Designing a nanobody against an HPt domain protein

The target, an HPt domain-containing protein from Eubacteriales: MVDEKRLEAAGIDYKIAMERFGDNEEIFEKFLYRFADNTHFTDGKKAYEQKDYDGVLKAIHALKGFSGTLAMEEVYQASSAVVDNIRKEEYDKLPQNMEWLEKEYKRVMQIYQDT

The starting nanobody: DVQLVESGGGLVQAGGSLRVSCAASGRTLSIYIMGWFRQAPGKEREFVAAIGWILGRTYYADSVKGRFTISRDSAKNTVYLQMNSLKPEDTAVYYCAAEDPYNDGTGPRPENMNYWGQGTQVTVSS

A model of the two together, with the target as the first chain:
């Protein structure tokens, strides 16, 4: 059984997730499984290393939407900051926000490693 | 895509126990739940038990609760059904099945399953 405490420790707000999914635990869990399959962070990090800021925007904007739906609050906030940096051409803050995003993304991804 | 192989069926006396296994191979990250359905002759295929492939949540039909236990060995990509206190009405072909997380259906229903094994016969004699 997915432990609510394990989700919270990984940065997923279970109460907010249930509000958004209408208390439908099955549909929420299916979206968690779909998230395990996403390449958005990896694609964004690869684009960032190539200084392809349009690629970063595309990938991390998708990550922002997906993480927001799943109540992954820190991933959502960090990905929002990355998107904002690119849209406002504030590239001097982008490395810090990419580092923040990677930290929180790895934290969330821990929920898939206990199997 | 995903292949499911059952083993462990057979003949057992009422009140006895039997363990069936289902091994998954292929694109196993495409599995949301994996478990068993059963079908007696002339009846519809019915849900027995399932377990969440990654997150481990278990589901049981009311008719088997307390007698059957589903578990998984993630290192072997295998799901087990331990069947205790078997009754003649448990006699059926037991089919391993798995559901994809992209399937829009809800509940552990046969029409929601994307992958099926070949089935293994379980016969419970009185």
């Amino acid at each position: 059984m997915v432990d609510e405490k394990r989700l919270e420790a990984a940065g997923i707000d279970y109460k907010i997730a249930m509000e958004r999914f209408g208390d439908n635990e099955e549909i929420f869990e299916k979206f968690l499984y779909r998230f395990a399959d996403n390449t958005h962070f990896t694609d964004g990090k690869k684009a960032y290393e190539q200084k392809d800021y349009d690629g970063v925007l595309k990938a991390i904007h998708a990550l922002k939407g997906f993480s927001g739906t799943l109540a992954m609050e820190e991933v959502y906030q960090a990905s929002s900051a990355v998107v904002d940096n690119i849209r406002k051409e504030e590239y001097d803050k982008l490395p810090q926000n990419m580092e923040w995003l990677e930290k929180e993304y790895k934290r969330v991804m821990q929920i898939y490693q206990d199997t | 895509d995903v292949q499911l192989v059952e083993s462990g069926g057979g003949l057992v006396q009422a009140g006895g126990s039997l363990r069936v296994s289902c091994a998954a191979s292929g694109r196993t990250l495409s599995i949301y739940i994996m478990g068993w359905f059963r079908q007696a002759p002339g009846k519809e295929r019915e849900f027995v038990a399932a377990i969440g492939w990654i997150l481990g949540r278990t589901y049981y039909a009311d008719s088997v609760k307390g007698r059957f236990t589903i578990s998984r060995d993630s290192a072997k990509n295998t799901v087990y059904l331990q069947m205790n206190s078997l009754k003649p009405e448990d006699t059926a072909v037991y089919y391993c099945a798995a559901e994809d997380p992209y399937n829009d259906g809800t509940g552990p229903r046969p029409e929601n399953m994307n992958y099926w094994g070949q089935g293994t016969q379980v016969t419970v004699s009185s």

Residues are numbered sequentially along each chain, not by an antibody scheme. The site is mostly helical, comprising the target's Glu26, Ile27, Glu29, Lys30, Leu32, Tyr33, Arg34, Ala36, Asp37, Ile111 and Tyr112, plus Met1 and Val2 in a loop. Every structure here is computed, and every gain or loss in binding is an estimate rather than a measurement.

Each mutant changes the binder and is compared with the working design, the best so far, which at first is the starting nanobody.

Mutant 1. Does G52P+G107A weaken or strengthen binding? Prediction: it weakens it greatly. In CDR2, the binder's Gly52 only grazes the target's Tyr33, while in CDR3 the backbone of Gly107 hydrogen-bonds to the target's Glu26. The mutant has no reliable docked position. Glycine allows backbone shapes that proline and alanine resist, so either loop may be distorted.

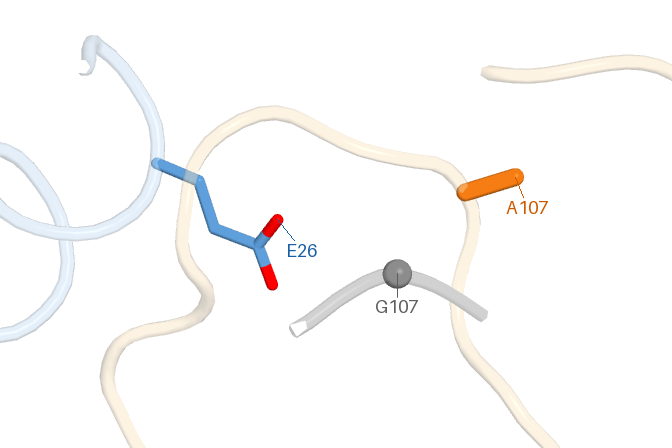
G107A overlaid on the earlier pose near the target's Glu26, with the old side chain gray, the new one orange and target residues blue. Only one of the repeated predictions is pictured each time, with dashes for its possible hydrogen bonds; some don't hold up in repeat predictions, and the text doesn't count them.

Mutant 2. Is P101E+G105E likely to improve, impair or maintain binding? Prediction: it likely impairs it severely. In CDR3, Pro101 rests on the target's Tyr33 and bonds through its backbone to the target's Arg34, and the backbone of Gly105 bonds to the target's Lys30. No convincing complex emerges. Despite those basic neighbors, glutamates may be repelled by the site's acids or may reshape the loop.

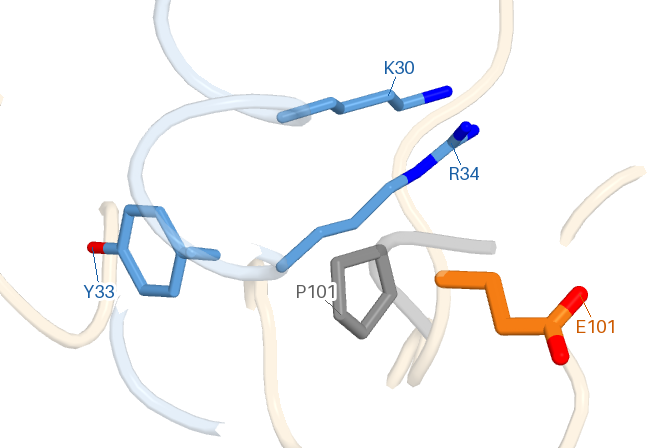
P101E overlaid on the earlier pose, with the target's Lys30, Tyr33 and Arg34.

Mutant 3. Is binding preserved, improved or reduced after E99I+D104E? Prediction: sharply reduced. The binder's Glu99, in CDR3, forms a salt bridge with the target's Lys30 but sits near the like-charged Glu26. The binder's Asp104 just brushes the target's Arg34. Isoleucine cannot keep the bridge, and glutamate lengthens the acid at 104, but the mutant's placement is too uncertain to show which matters.

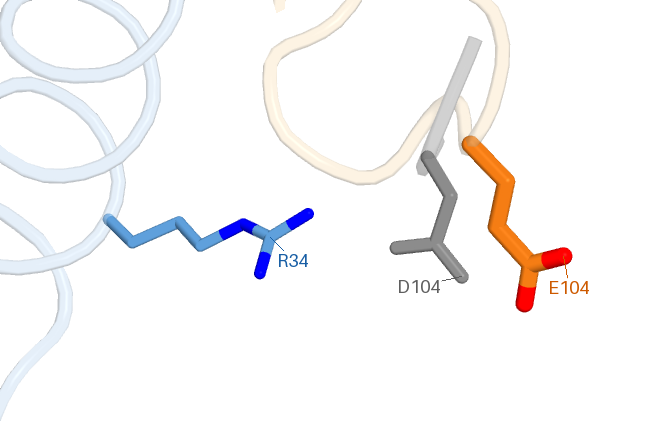
D104E beside the target's Arg34.

Mutant 4. Tighter or looser binding after Y32N+P101R? Prediction: much looser. The binder's Tyr32, in CDR1, lies against the target's Glu26, Glu29, Lys30 and Tyr33, a spread that small asparagine is unlikely to cover. Arginine meanwhile replaces the proline resting on the target's Tyr33. The model finds no dependable fit, and the pair cannot tell us how either change behaves alone.

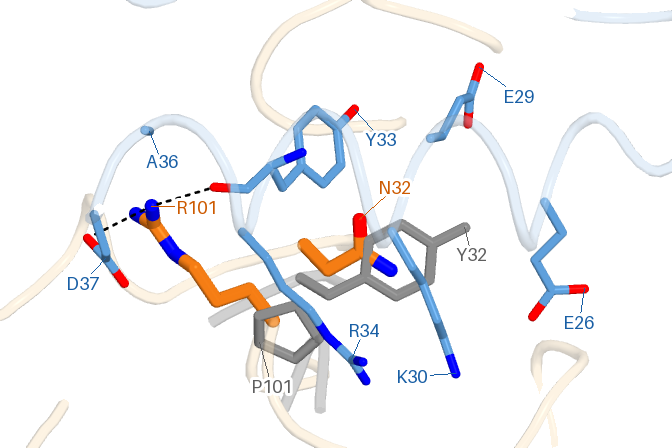
P101R and Y32N, with target residues including Glu29, Lys30, Tyr33 and Asp37.

Mutant 5. Does L55F+Y59N raise binding? Prediction: it does. In CDR2, Leu55 touches the target's Val2 and Tyr33 and bonds to Tyr33 through its backbone. Phe55 keeps all this, extends to the target's Glu29, Leu32, Ile111 and Tyr112, and adds a backbone-to-backbone hydrogen bond with Met1. The binder's Tyr59 only skims the target's Glu29, and Asn59 makes no lasting contact. The larger ring plausibly fills a mostly hydrophobic patch, though the changes are not tested separately. Both enter the working design.

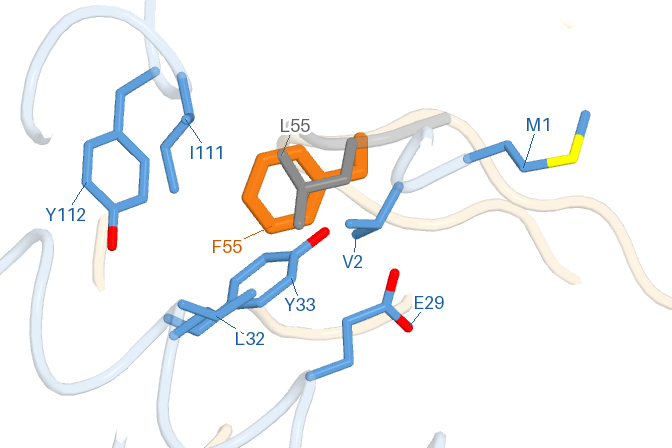
L55F among the target's Met1, Val2, Glu29, Leu32, Tyr33, Ile111 and Tyr112.

Mutant 6. Would F55H+Y102K lose grip on the target? Prediction: yes, its grip would loosen greatly. Histidine puts a smaller, polar ring in the patch that Phe55 occupies. In CDR3, Tyr102 leans on the target's Arg34 and hydrogen-bonds to its Asp37; lysine might pair with that acid but brings positive charge beside the arginine. Either change could explain why no credible complex forms.

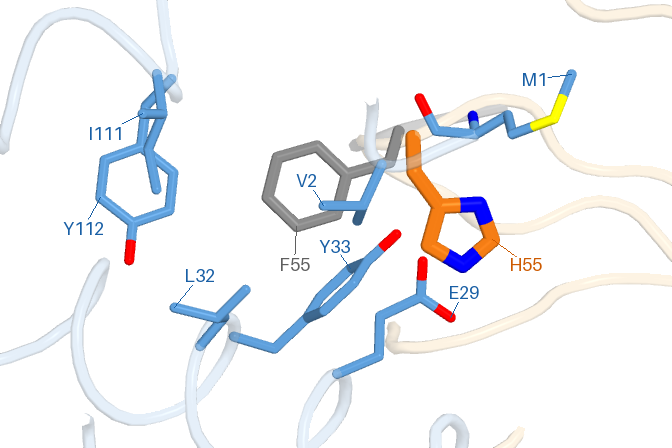
F55H overlaid on the earlier pose, with target residues including Val2, Leu32, Tyr33 and Ile111.

Mutant 7. Does F55Y+P101E weaken or strengthen binding? Prediction: it weakens it drastically. The mutant cannot be placed with confidence. Tyrosine keeps the ring at 55 but adds a hydroxyl that may be awkward to bury near the target's Leu32 and Ile111. Glu101, also present in mutant 2, again replaces proline's contact surface with an acid, so the hydroxyl need not be responsible.

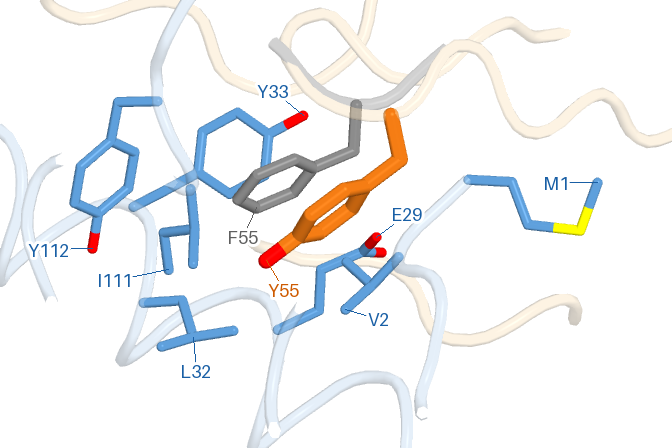
F55Y overlaid on the earlier pose, with target residues including Leu32, Tyr33, Ile111 and Tyr112.

Mutant 8. Should Y32L+G56L improve, impair or maintain binding? Prediction: it likely impairs it badly. The binder's Tyr32 now hydrogen-bonds to the target's Glu29 besides its broad packing, whereas leucine there touches only the target's Tyr33. In CDR2, Gly56 grazes the target's Met1, and Leu56 finds no steady partner.

The nanobody also shifts. Its Ile31 settles on the target's Tyr33 and its Trp53 reaches the target's Glu29 and Leu32, but Trp53 and Ile54 lose their backbone bonds to Tyr33, and Ile54 its packing there. The new contacts apparently do not compensate.

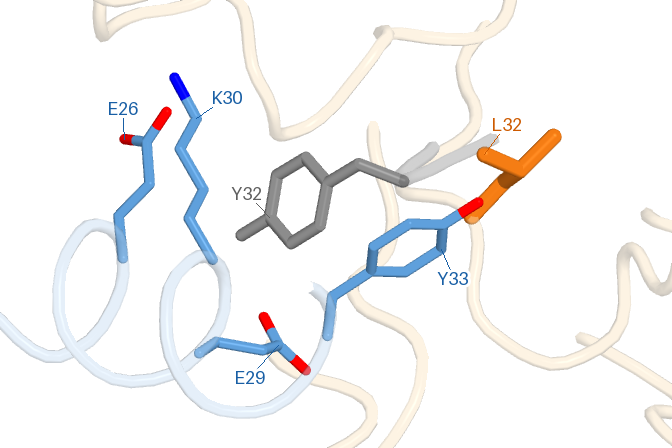
Y32L beside the target's Glu26, Glu29, Lys30 and Tyr33.

Mutant 9. Is binding preserved, improved or reduced following Y32R+G105D? Prediction: greatly reduced. Arginine might seem suited to the target's Glu26 and Glu29, but it gives up the ring of Tyr32 and approaches the target's Lys30. Aspartate may disturb the turn where Gly105 bonds to that lysine. These remain inferences, since the mutant's docking is unresolved.

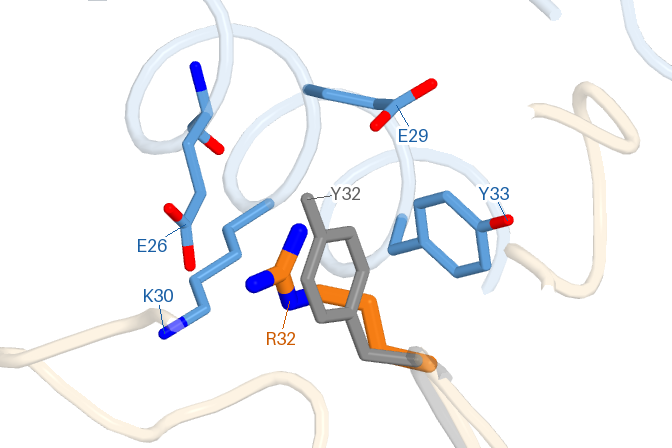
Y32R overlaid on the earlier pose, with the target's Glu26, Glu29, Lys30 and Tyr33.

Mutant 10. Tighter or looser after F55R+R57S? Prediction: far looser. The binder's Arg57, in CDR2, rests on the target's Met1 and forms a salt bridge with its Glu29, which short, neutral serine cannot do. Arg55 puts a charge where phenylalanine meets largely nonpolar neighbors. No trustworthy arrangement results, suggesting that a positive charge cannot simply be moved along this loop.

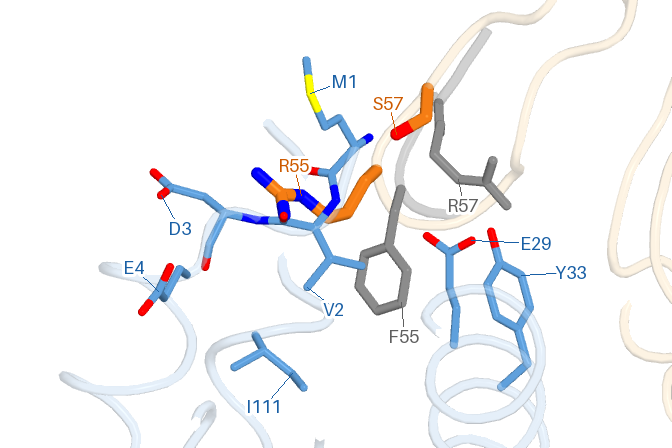
F55R and R57S overlaid on the earlier pose, with target residues including Met1, Val2, Glu29 and Tyr33.

Mutant 11. Does G52F+P101Q raise binding? Prediction: it doesn't; it lowers it steeply. Phenylalanine adds bulk where Gly52 lies just beside the target's Tyr33, and glutamine removes the rigid proline that rests on the same residue. The model settles on no clear complex. Crowding in CDR2 or a slacker CDR3 could be the cause.

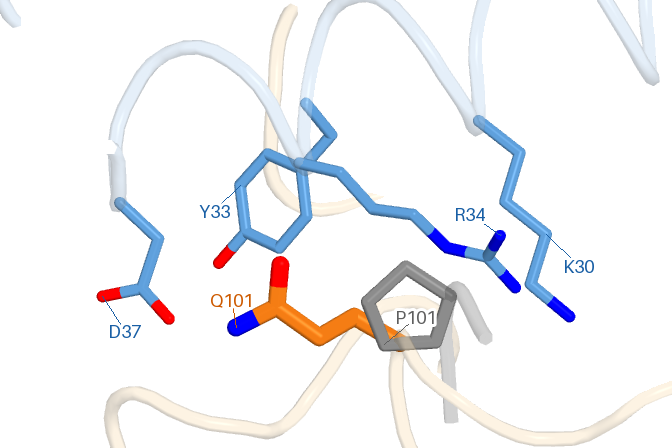
P101Q beside the target's Lys30, Tyr33, Arg34 and Asp37.

Mutant 12. Would F55V+P101E lose its hold? Prediction: yes, its hold would loosen severely. Valine is hydrophobic but probably too short to span the target's Val2, Leu32 and Tyr112 as Phe55 does. Again the docking is unreliable, as in the other mutants with Glu101, which casts suspicion on that acid without isolating it.

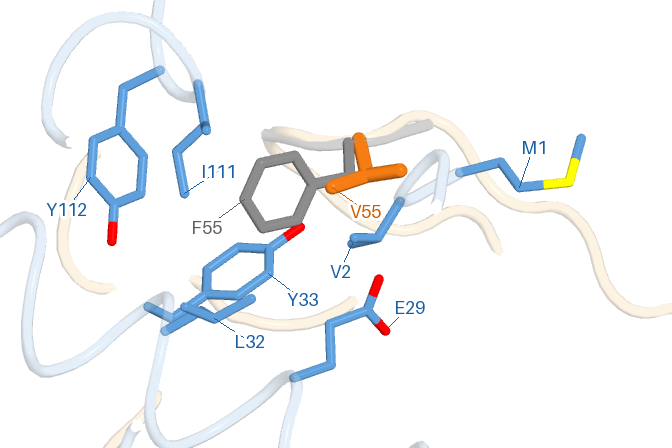
F55V overlaid on the earlier pose, with target residues including Val2, Leu32, Ile111 and Tyr112.

Mutant 13. Does F55L+Y102D weaken or strengthen binding? Prediction: it weakens it greatly. Aspartate removes the ring that Tyr102 lays on the target's Arg34 and puts an acid near the target's Asp37. Leucine docks in the starting nanobody, albeit with less reach than phenylalanine, so this mutant's lack of a convincing fit may owe more to Asp102.

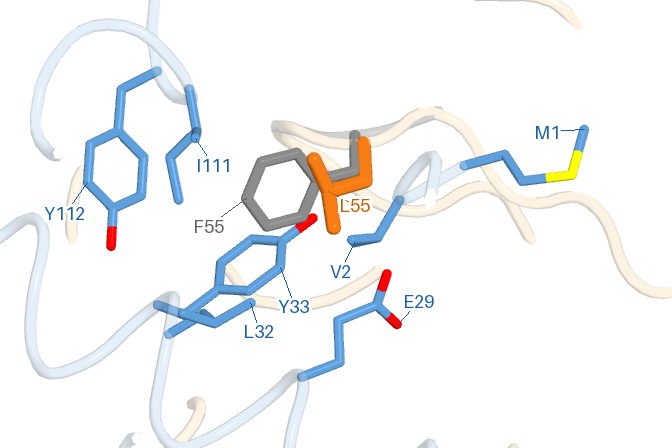
F55L overlaid on the earlier pose, with target residues including Val2, Leu32, Tyr33 and Tyr112.

Mutant 14. Is E99Q+P101R likely to improve, impair or maintain binding? Prediction: it likely improves it. Arg101 keeps proline's packing on the target's Tyr33 and the backbone bond to Arg34, adding a hydrogen bond to Tyr33's backbone and a salt bridge with the target's Asp37. The binder's Tyr102 now packs against Asp37 too. Gln99 gives up the bridge to the target's Lys30, which it only brushes, but removes a negative charge near the target's Glu26.

Arg101 also appears in mutant 4, so its value seems to depend on context, perhaps on keeping the binder's Tyr32. Both changes join the working design.

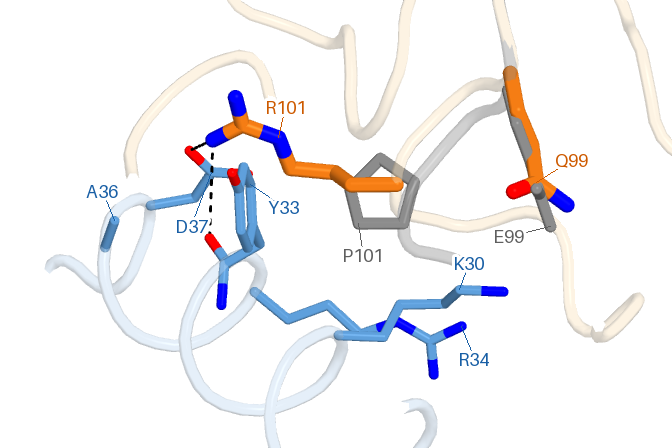
P101R and E99Q, with the target's Lys30, Tyr33, Arg34, Ala36 and Asp37.

Mutant 15. Is binding preserved, improved or reduced after R57T+D104F? Prediction: heavily reduced. Thr57 hydrogen-bonds to the backbone of the target's Met1 but loses arginine's packing and its salt bridge with Glu29. The binder's Asp104 now forms a salt bridge with the target's Arg34, which Phe104 trades for packing on the target's Phe31 and Arg34. The binder's Tyr102 also stops packing on Asp37. The charge pairs seem worth more than their replacements.

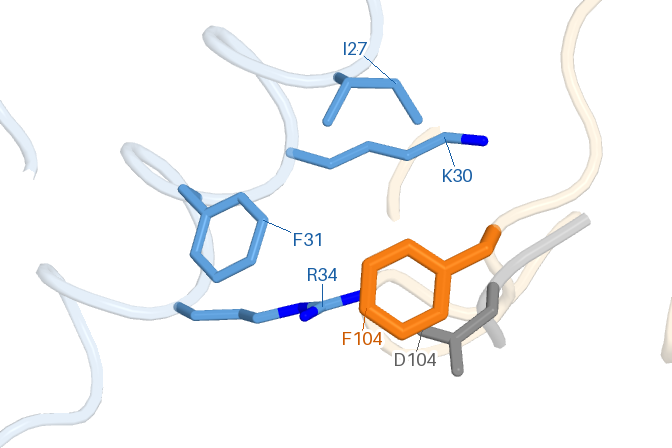
D104F beside the target's Ile27, Lys30, Phe31 and Arg34.

Mutant 16. Tighter or looser after Y32T+Y102I? Prediction: much looser. Each of these binder tyrosines both packs and hydrogen-bonds to a target acid, Tyr32 to Glu29 and Tyr102 to Asp37. Threonine is probably too short for that role, and isoleucine has no hydroxyl. The mutant has no well-defined position on the target.

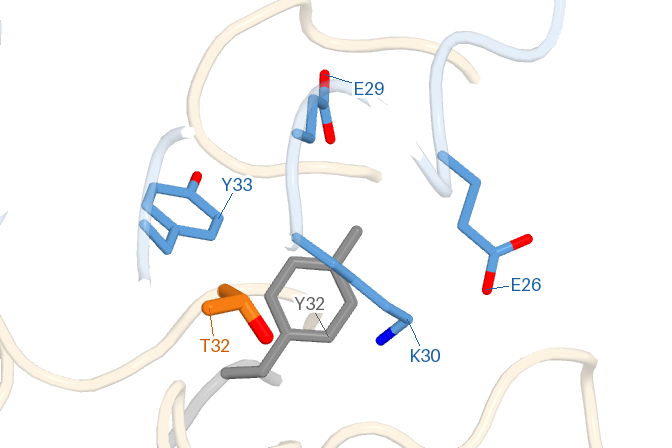
Y32T beside the target's Glu26, Glu29, Lys30 and Tyr33.

Mutant 17. Does F55L+R57S raise binding? Prediction: it doesn't; it lowers it sharply. Leucine offers the hydrophobic patch less surface than Phe55, and serine forfeits the bridge from Arg57 to the target's Glu29. No dependable complex forms. Even with position 55 kept nonpolar, unlike in mutant 10, trimming both side chains seems to leave CDR2 poorly anchored.

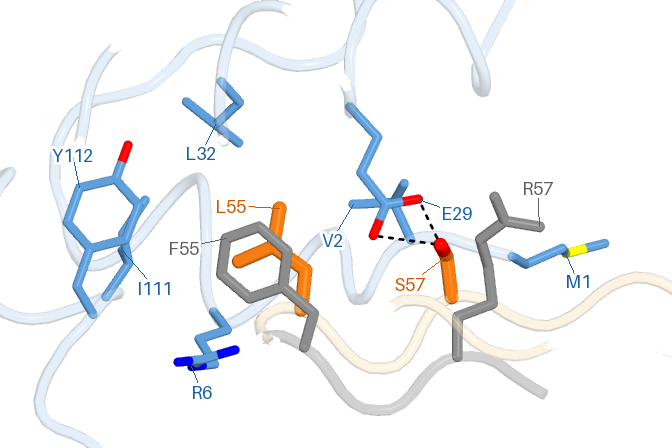
F55L and R57S, with target residues including Met1, Val2, Glu29, Leu32 and Tyr112.

Mutant 18. Would I31L+R101W lose grip? Prediction: yes, its grip would loosen greatly. In CDR1, Ile31 and Leu31 alike only graze the target's Tyr33. Trp101 packs on the target's Tyr33 and Arg34 but loses arginine's hydrogen bonds and its bridge to Asp37. The binder's Tyr102 stops packing on Arg34 and Asp37, and Phe55 leaves the target's Ile111. The contacts point to position 101, though it is not changed alone.

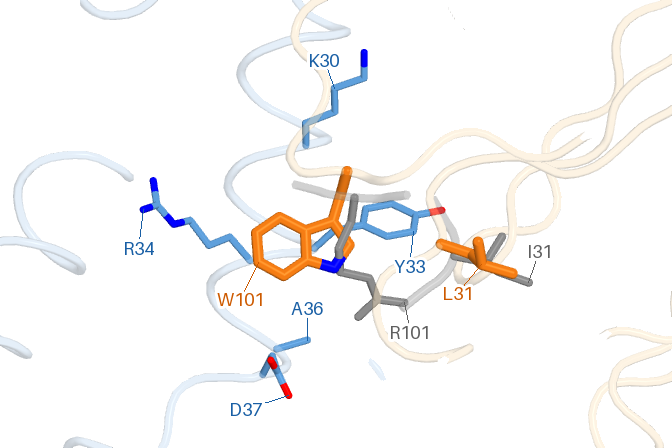
R101W and I31L, with the target's Lys30, Tyr33, Arg34, Ala36 and Asp37.

The best design overall is mutant 14, carrying L55F+Y59N+E99Q+P101R. It is predicted to bind far better than the starting nanobody, with a confidently modelled interface.

Its sequence: DVQLVESGGGLVQAGGSLRVSCAASGRTLSIYIMGWFRQAPGKEREFVAAIGWIFGRTNYADSVKGRFTISRDSAKNTVYLQMNSLKPEDTAVYYCAAQDRYNDGTGPRPENMNYWGQGTQVTVSS

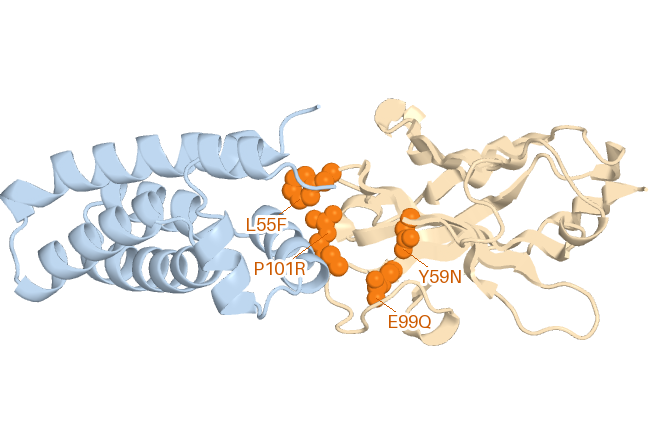
The final complex, with the target pale blue, the binder pale orange and the side chains that differ from the start as orange spheres.

What does this target want from a binder? The predictions favor surrounding its Tyr33 with the binder's Tyr32, Ile54, Phe55 and Arg101, backed by hydrogen bonds from the backbone of binder residues 53 to 55. At 55 they favor a large nonpolar ring reaching the target's Val2, Leu32, Ile111 and Tyr112. They also favor matched charges, with the binder's Arg57, Arg101 and Asp104 meeting the target's Glu29, Asp37 and Arg34 respectively. Tyrosines at binder positions 32 and 102 combine packing with hydrogen bonds to the target's acids, while the CDR3 backbone at 103, 105 and 107 holds the target's Lys30 and Glu26.

The predictions disfavor smaller or more polar residues at 55, an acid at 101, replacing either of those tyrosines, trading those salt bridges for packing, and adding side chains at glycines 52, 56, 105 and 107. Because the changes all come in pairs, each preference is an inference about that position.